# Minibinder design review: ubiquitin-like small modifier protein 1

The target is ubiquitin-like small modifier protein 1 from Halorussus.

Target sequence: MSARNNSDDPISVELKFYATFREEVGQKSLTRELPAQSTLAEAIADVAEEYPSLEGRLLGDDGEIRDSVRALKNGRESAEADTVLEDGDDVSFVNPIHGGSDSSVPVSERPRFTAECRPTRPRR

Starting binder: PLIKELIELLEELEKKGKPDEKLKEKIIDKIDEIIRKTENEELKRVAYALLQVLIAKDGGYEYVKPVFSEFSKNPIDNIREGRKIIEKLAQ

Co-folded model of the target and the binder:
């Protein structure tokens, strides 16, 4: 009788950074060991503790992936904050084409109020 | 100078006609540099589209559609189209 669990081993995931995200991390990618069943949001939080410059760049205040970020899992699938990662996964972080908001005036063009109830994004 | 170097690297990849990871990394590095340094918004759009072509296994199809007038699920075709657009922008 064997009751083997395949969900208790740590997973290894690779987070890949492009464009301005590379400058903020100082590397092209980071490999992280995470508990099994970790979500993308948890992986991002783990990296942000070591690289504070990423704080708020990938996840918004609501805990979702920001509209200015696209997370692409394994080169194929859009990933969401609650996407569960598997051992050997990679996730690439890039800006959407419409944006180009990294070098333009992103802060000075926003409303001067820091209201938490100013969503510019549709929920979808 | 950065634009010319990118064009040459794209031409090299097109001539190979198949994936070359070393050459892709060189192109990605050049694209990142251009995105950081240019004030030309159209060039940024093409650069981001090419970045998606190099990263995505489906050739960046979703991301090249709004930028390229000719596009394909074949990444080499999208590389060629992106190069042609960049050449026009550099004129």
């Amino acid at each position: 009788m064997s009751a083997r669990n395949n969900s208790d081993d740590p997973i290894s995931v690779e987070l890949k950074f492009y464009a301005t995200f590379r400058e903020e991390v100082g590397q092209k990618s980071l490999t992280r060991e995470l508990p099994a069943q970790s979500t993308l949001a948890e992986a991002i939080a783990d990296v942000a503790e070591e690289y504070p410059s990423l704080e708020g760049r990938l996840l918004g205040d609501d805990g979702e992936i920001r509209d200015s970020v696209r997370a692409l899992k394994n080169g194929r699938e859009s990933a969401e904050a609650d996407t569960v990662l598997e051992d050997g996964d990679d996730v690439s972080f890039v800006n959407p084409i419409h944006g180009g908001s990294d070098s333009s005036v992103p802060v000075s063009e926003r409303p001067r109020f820091t209201a938490e109830c100013r969503p510019t994004r549709p929920r979808r | 100078p950065l634009i010319k170097e990118l064009i040459e690297l794209l031409e090299e990849l097109e001539k190979k006609g198949k994936p070359d990871e070393k050459l892709k990394e060189k192109i990605i590095d050049k694209i990142d540099e251009i995105i950081r340094k240019t004030e030309n918004e159209e060039l940024k759009r093409v650069a981001y589209a090419l970045l998606q072509v190099l990263i995505a296994k489906d050739g960046g199809y979703e991301y090249v559609k709004p930028v390229f007038s000719e596009f394909s699920k074949n990444p080499i075709d999208n590389i060629r189209e992106g190069r042609k657009i960049i050449e026009k922008l550099a004129q």

Nothing here was measured; all structures and binding effects are computational predictions.

## Round 1

The starting binder, the first parent, was altered by E to I at position 25, A to L at 49, K to L at 57 and Y to F at 63. Its predicted grip loosened. No reliable pose emerged. Binder Y63 had hydrogen-bonded to target R70, and phenylalanine lacks the hydroxyl for that, though any of the substitutions could have contributed.

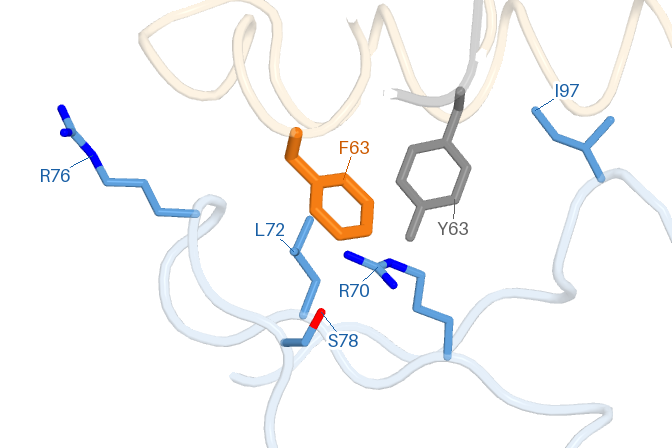
Y to F at position 63, laid onto the parent's pose near target R70 and I97, with the old side chain gray, the new one orange and target residues blue. The close-ups each come from a single predicted structure, whose polar contacts are dashed; the text follows the consensus of the predictions, so the two can differ.

## Round 2

With D to E at position 32, I to V at 35, A to S at 49 and L to F at 51, binding was expected to decrease relative to the parent. The variant could not be placed with confidence. Binder D32 had bonded to the backbone of target A19 and formed a salt bridge with target R22, while binder L51 rested against target Y18. Larger side chains may have crowded either site.

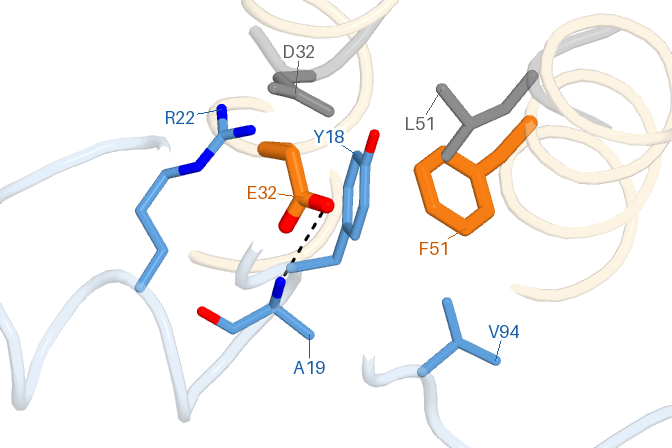
D to E at position 32 and L to F at 51, with target Y18, A19, R22 and V94.

## Round 3

Substituting I to W at position 28, D to Y at 32, Y to H at 48 and K to Y at 57 made the binder less sticky in the prediction. Its pose was uncertain. Tyrosine could not supply the charge that binder D32 had offered target R22, and tryptophan may have been too bulky where binder I28 had met target Y18.

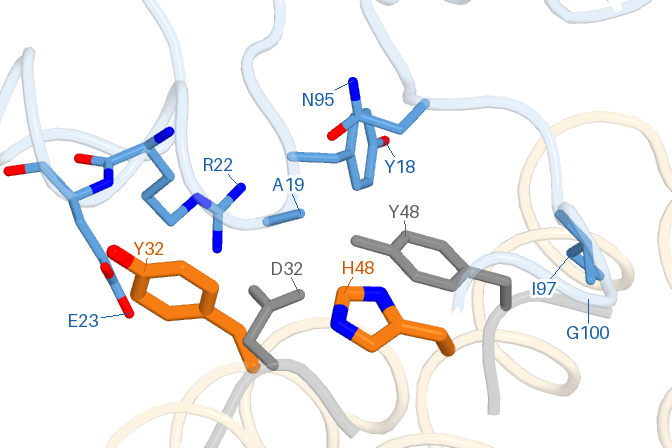
D to Y at position 32 and Y to H at 48, with target A19, R22 and N95.

## Round 4

The variant with Y to N at position 48, A to V at 49, Q to M at 52 and V to T at 67 was predicted to bind more strongly, and it became the parent.

The pose shifted. In helix 3, binder Q52 had touched only target V94, whereas M52 reached L72, V94 and P96, a nonpolar patch that plausibly suited a flexible, hydrophobic side chain. In helix 4, position 67 left target I97 to lie against target F113, with a hydrogen bond between their backbones. Binder N48 exchanged the tyrosine's bond to target N95 for contact with P96, and binder V49 made no lasting contact. No single substitution could be credited.

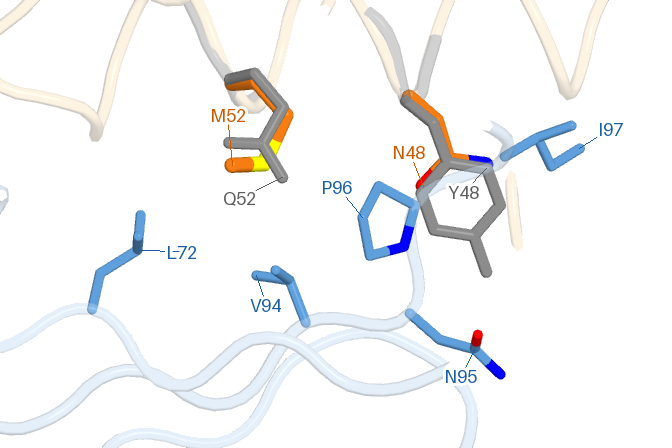
Y to N at position 48 and Q to M at 52, with the old binder laid onto the new pose beside target L72, V94, N95 and P96.

## Round 5

A variant built from the new parent carried E to A at position 42, L to A at 51, I to V at 55 and S to K at 69. It was much the weaker binder by prediction. No dependable pose was found. Binder L51 and I55 had covered target Y18, with I55 also reaching L72, so shortening both probably left a gap. Binder E42 and S69 had both engaged target F113, which may also have been disturbed.

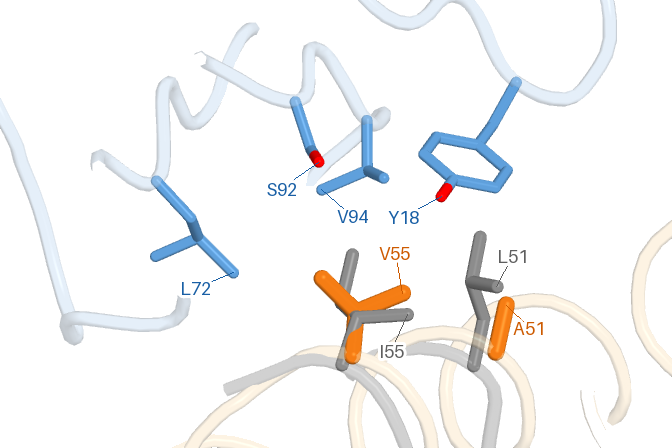
I to V at position 55 and L to A at 51, with target Y18, L72 and V94.

## Round 6

The binder was altered by E to F at position 42 and L to R at 51. Its modelled grip loosened sharply. The pose was unresolved. Arginine put a charge where leucine had given target Y18 a nonpolar partner, a likely cost, although the replacement of binder E42 beside target F113 could also have mattered.

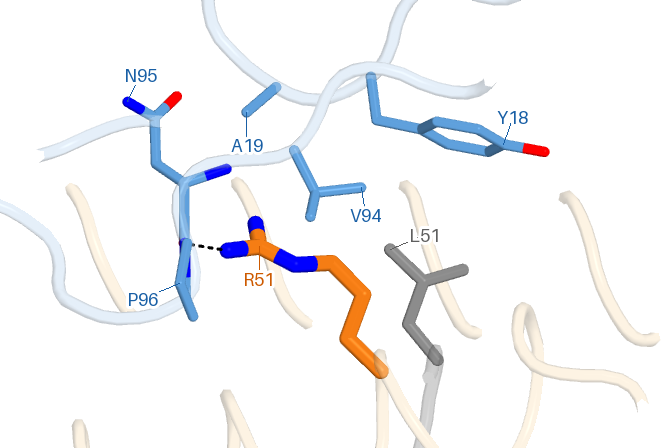
L to R at position 51, with target Y18, A19 and V94.

## Round 7

With R to H at position 36 and E to D at 81, binding was expected to fall below the parent's. Binder H36, in helix 2, kept the arginine's contacts with target A19 and E23 and added a hydrogen bond to the A19 backbone. However, the pose moved, binder M52 lost target L72, and position 81 lost its faint contact with target T114 and A115. The new bond apparently did not cover these losses.

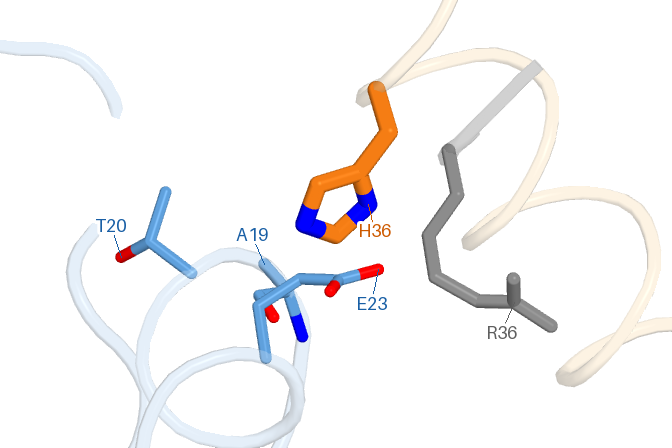
R to H at position 36, with target A19, T20 and E23.

## Round 8

Together, R to E at position 36, R to D at 45, M to K at 52 and F to I at 68 left the binder far less sticky in the model. It had no trustworthy pose. Lysine brought a charge to the nonpolar patch of target L72, V94 and P96, and glutamate at 36 risked repelling target E23. Aspartate was probably too short to replace binder R45 against target I97 and F113.

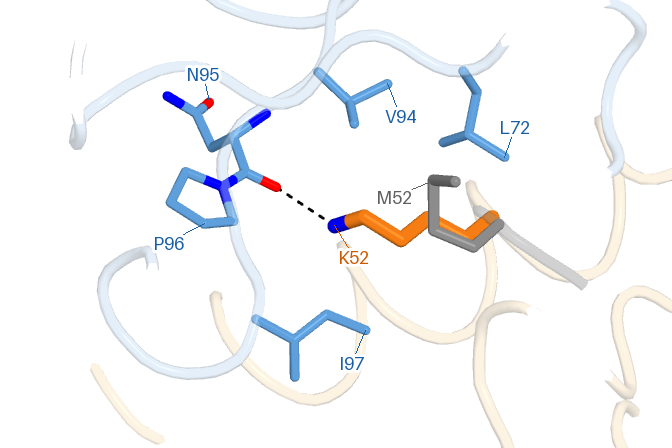
M to K at position 52, with target L72, V94 and P96.

## Round 9

The variant with L to F at position 51 and K to R at 84 was predicted to bind far less strongly than the parent. Its placement was unclear. Binder K84 had touched target A115, and arginine preserved the charge, so the rigid ring beside target Y18 seemed the likelier problem. Smaller, charged and aromatic replacements for binder L51 had all accompanied losses, suggesting a close fit for leucine.

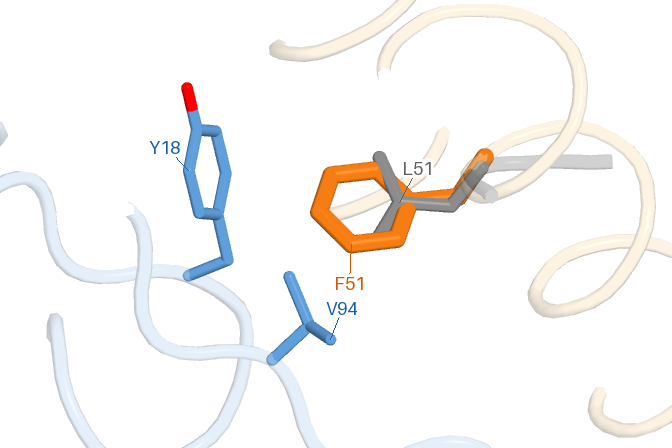
L to F at position 51, with target Y18 and V94.

## Round 10

The next variant combined E to S at position 39 with N to Y at 48. It was computed to be the stronger binder and replaced the parent.

Binder N48 had touched only target P96. The restored tyrosine spread across target A19, V94, N95 and P96, more than it had reached in the starting pose. Binder P66 also gained contact with target V107. Position 39, in a loop, had no stable contact before or after, so the broad ring was the likelier source of the gain, though it was not tested alone.

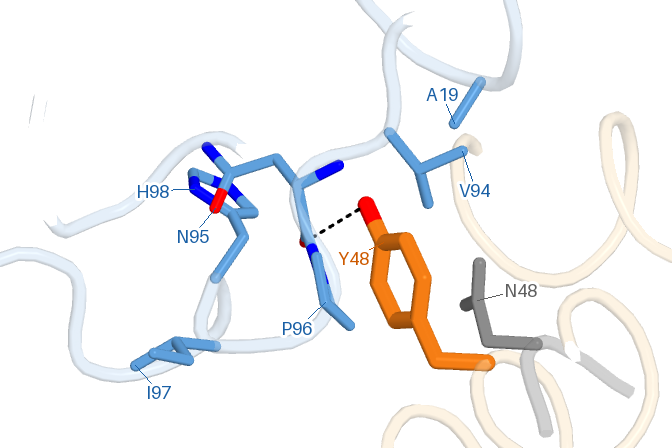
N to Y at position 48, with target A19, V94, N95 and P96.

## Round 11

The binder was altered by I to V at position 55 and K to R at 57. Its predicted grip became much looser. Valine, one carbon shorter, still met target Y18 but no longer reached L72. Binder R57 kept the backbone bond to target G75 but brought its positive charge near target R76, a possible repulsion. Elsewhere, binder R45 lost its bond to the backbone of target P111, and binder Y63 lost target P96.

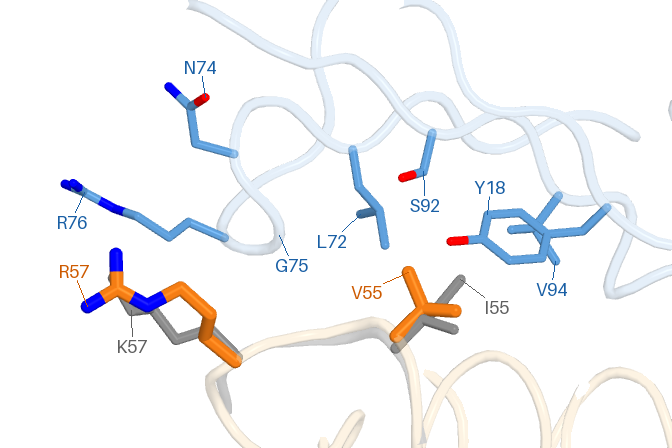
K to R at position 57 and I to V at 55, with target Y18, L72, G75 and R76.

## Round 12

With P to S at position 1 and N to S at 40, binding was expected to increase, and this variant became the parent. Both positions lay in loops and made no persistent contact with the target before or after. The contacts did not explain the gain.

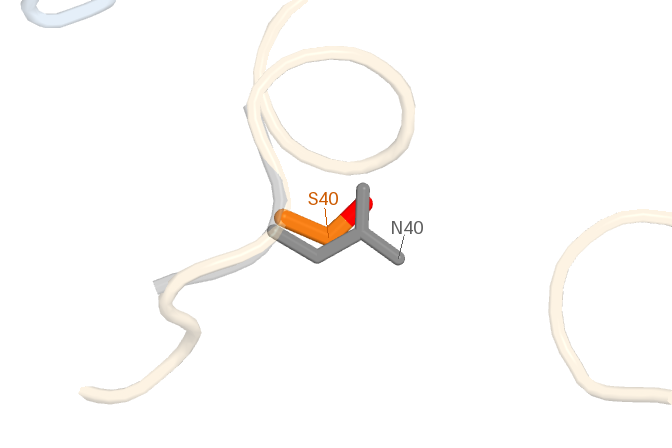
N to S at position 40, with no target residue close enough to be drawn.

## Round 13

Substituting D to N at position 29, R to L at 36, E to Y at 70 and K to Y at 88 made the binder less sticky by prediction. Neutralizing binder D29 traded salt bridges with target R22 and K28 for a hydrogen bond to R22. In helix 5, Y88 lost the lysine's bond to the backbone of target T114 and its contact with A115, and binder K84 also left A115. Binder L36 added contact with target A19 and T20, evidently too little to compensate.

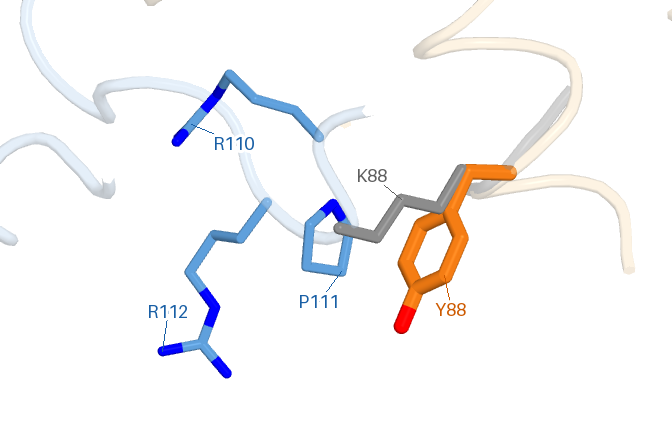
K to Y at position 88, with the old binder laid onto the new pose near target R110, P111 and R112.

## Round 14

The variant with K to R at position 57 and G to E at 60 was modelled as binding far less strongly than the parent. Binder R57 kept the backbone bond to target G75 and touched N74, while E60 stayed clear of the target. The pose shifted, and binder S69 lost its hydrogen bonds to target F113 and its contact with T114, although binder K44 gained target I97. Replacing a flexible glycine may have reshaped the loop. No approach to target R76 appeared, so that repulsion could not explain this result.

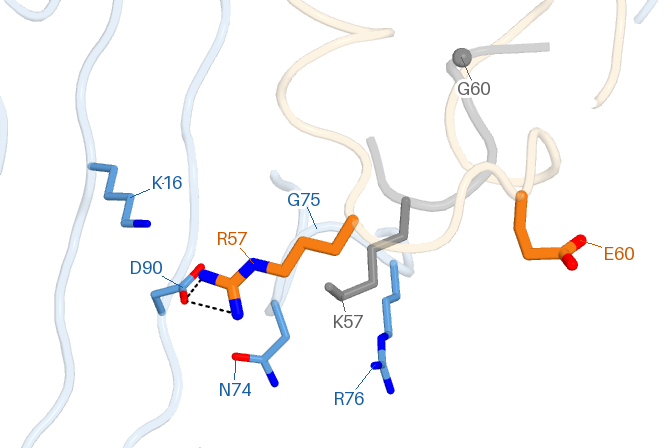
K to R at position 57 and G to E at 60, with target N74, G75 and R76.

## Round 15

A variant built from the parent carried D to E at position 32 and K to R at 57. It was predicted to be much the weaker binder. Binder E32 retained the bond to target A19 and the salt bridge with R22, but now leaned on A19 instead of R22. Binder R57 again approached target R76. These modest changes did not readily account for so large a loss.

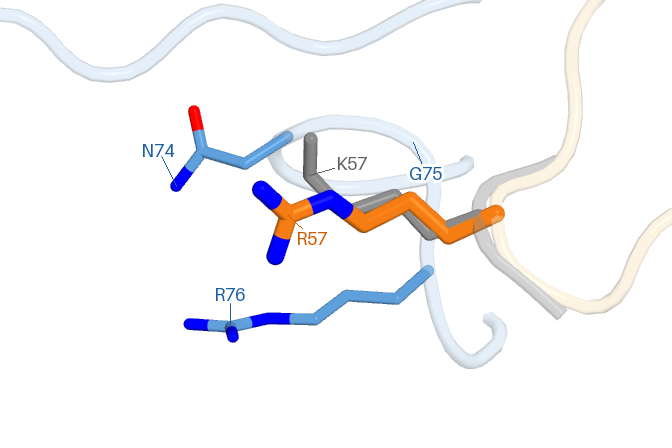
K to R at position 57, with target N74, G75 and R76.

## Round 16

The binder was altered by E to L at position 41, V to T at 46, I to L at 55 and E to K at 81. Its computed grip slackened greatly. Like valine, leucine at 55 kept target Y18 and lost L72, suggesting that isoleucine's shape mattered as well as its size. The more polar T46 lost the valine's contact with target F113. As the pose shifted, binder E42 also left F113, and binder R45 left target R110.

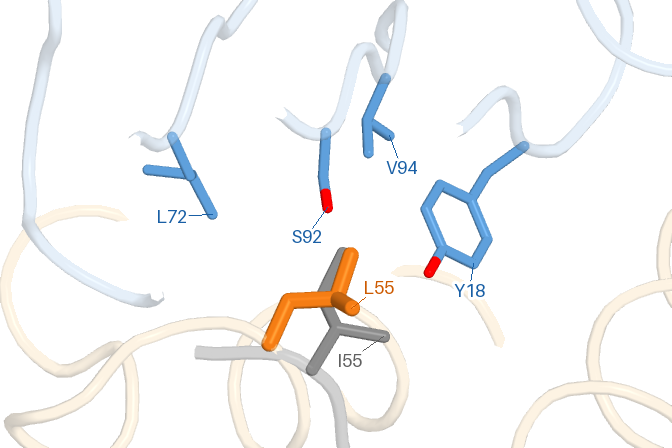
I to L at position 55, with target Y18, L72 and V94.

## Round 17

With M to H at position 52 and I to V at 55, binding was expected to drop far below the parent's. Binder H52 kept target V94 and V55 kept target Y18, but both lost L72. Binder Y48 also withdrew from target V94 and P96, while binder V49 gained target I97. Thinner coverage of this nonpolar surface was the probable cause.

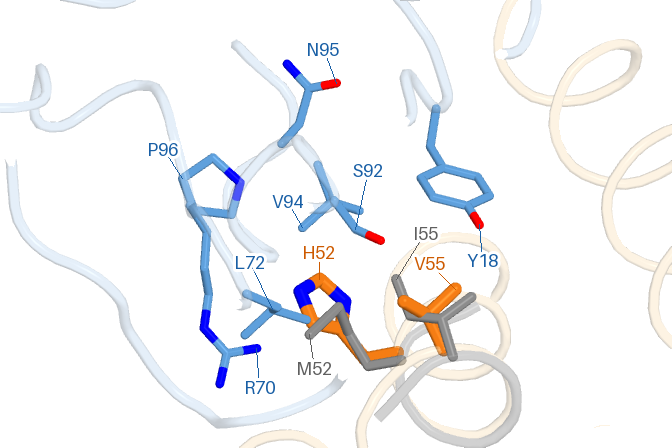
I to V at position 55 and M to H at 52, with target Y18, L72, V94 and P96.

## Round 18

Combining K to R at position 57 with A to L at 90 made the binder less sticky in the prediction. Binder R57 added a hydrogen bond to the backbone of target N74 but again lay near target R76. Position 90 stayed off the interface. Every variant with R57 had lost ground, though it was never tested alone and no single contact explained every case.

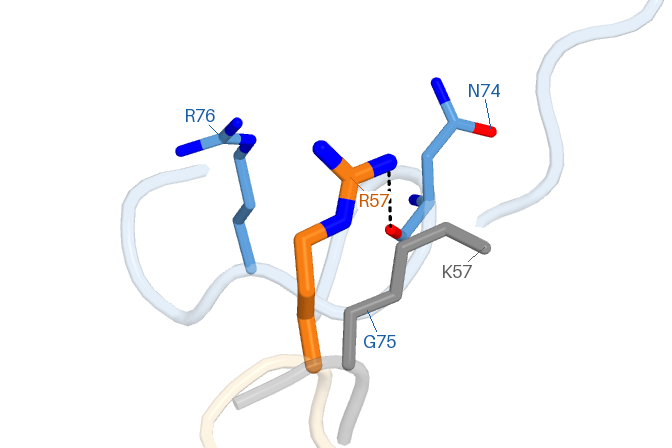
K to R at position 57, with target N74, G75 and R76.

## The best design and what the target wants

The round 12 design was the best overall, with a confidently modelled interface and far stronger predicted binding than the start. It carried P to S at position 1, E to S at 39, N to S at 40, A to V at 49, Q to M at 52 and V to T at 67. Position 48 had returned to tyrosine.

Final binder: SLIKELIELLEELEKKGKPDEKLKEKIIDKIDEIIRKTSSEELKRVAYVLLMVLIAKDGGYEYVKPTFSEFSKNPIDNIREGRKIIEKLAQ

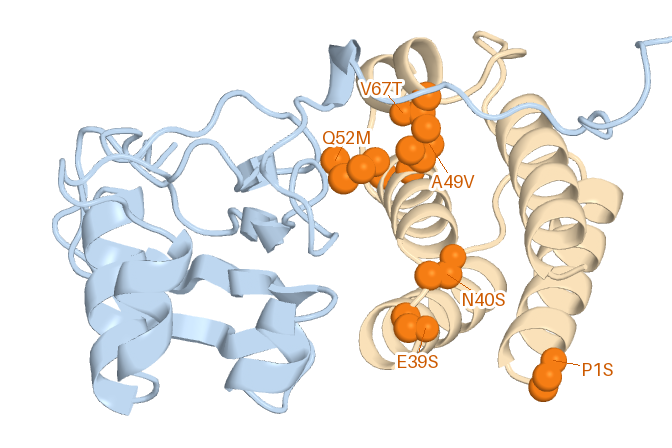
The final complex, with the target pale blue, the binder pale orange and side chains that differ from the start as orange spheres.

Substitutions always came in groups, so preferences at single positions remained inferences. The predictions favored close nonpolar coverage of target Y18, L72 and V94 by binder I28, L51, M52 and I55, with the broad ring of binder Y48 spanning target A19 and V94 to P96.

They also favored enclosing target F113 with binder E42, R45, V46, I85 and L89, while binder T67, S69 and K88 hydrogen-bonded to the backbone of target F113 and T114. At the polar edges, they favored aspartates at binder 29 and 32 facing target R22, arginine at 36 beside target E23, lysine at 57 beside target G75, and tyrosine at 63 bonding to target R70 and E77.

The changes to avoid, on these predictions, were replacing binder L51 or I55 even conservatively, putting lysine or histidine at 52 or arginine at 57, removing the acids facing target R22, and loosening the contacts around target L72 or F113.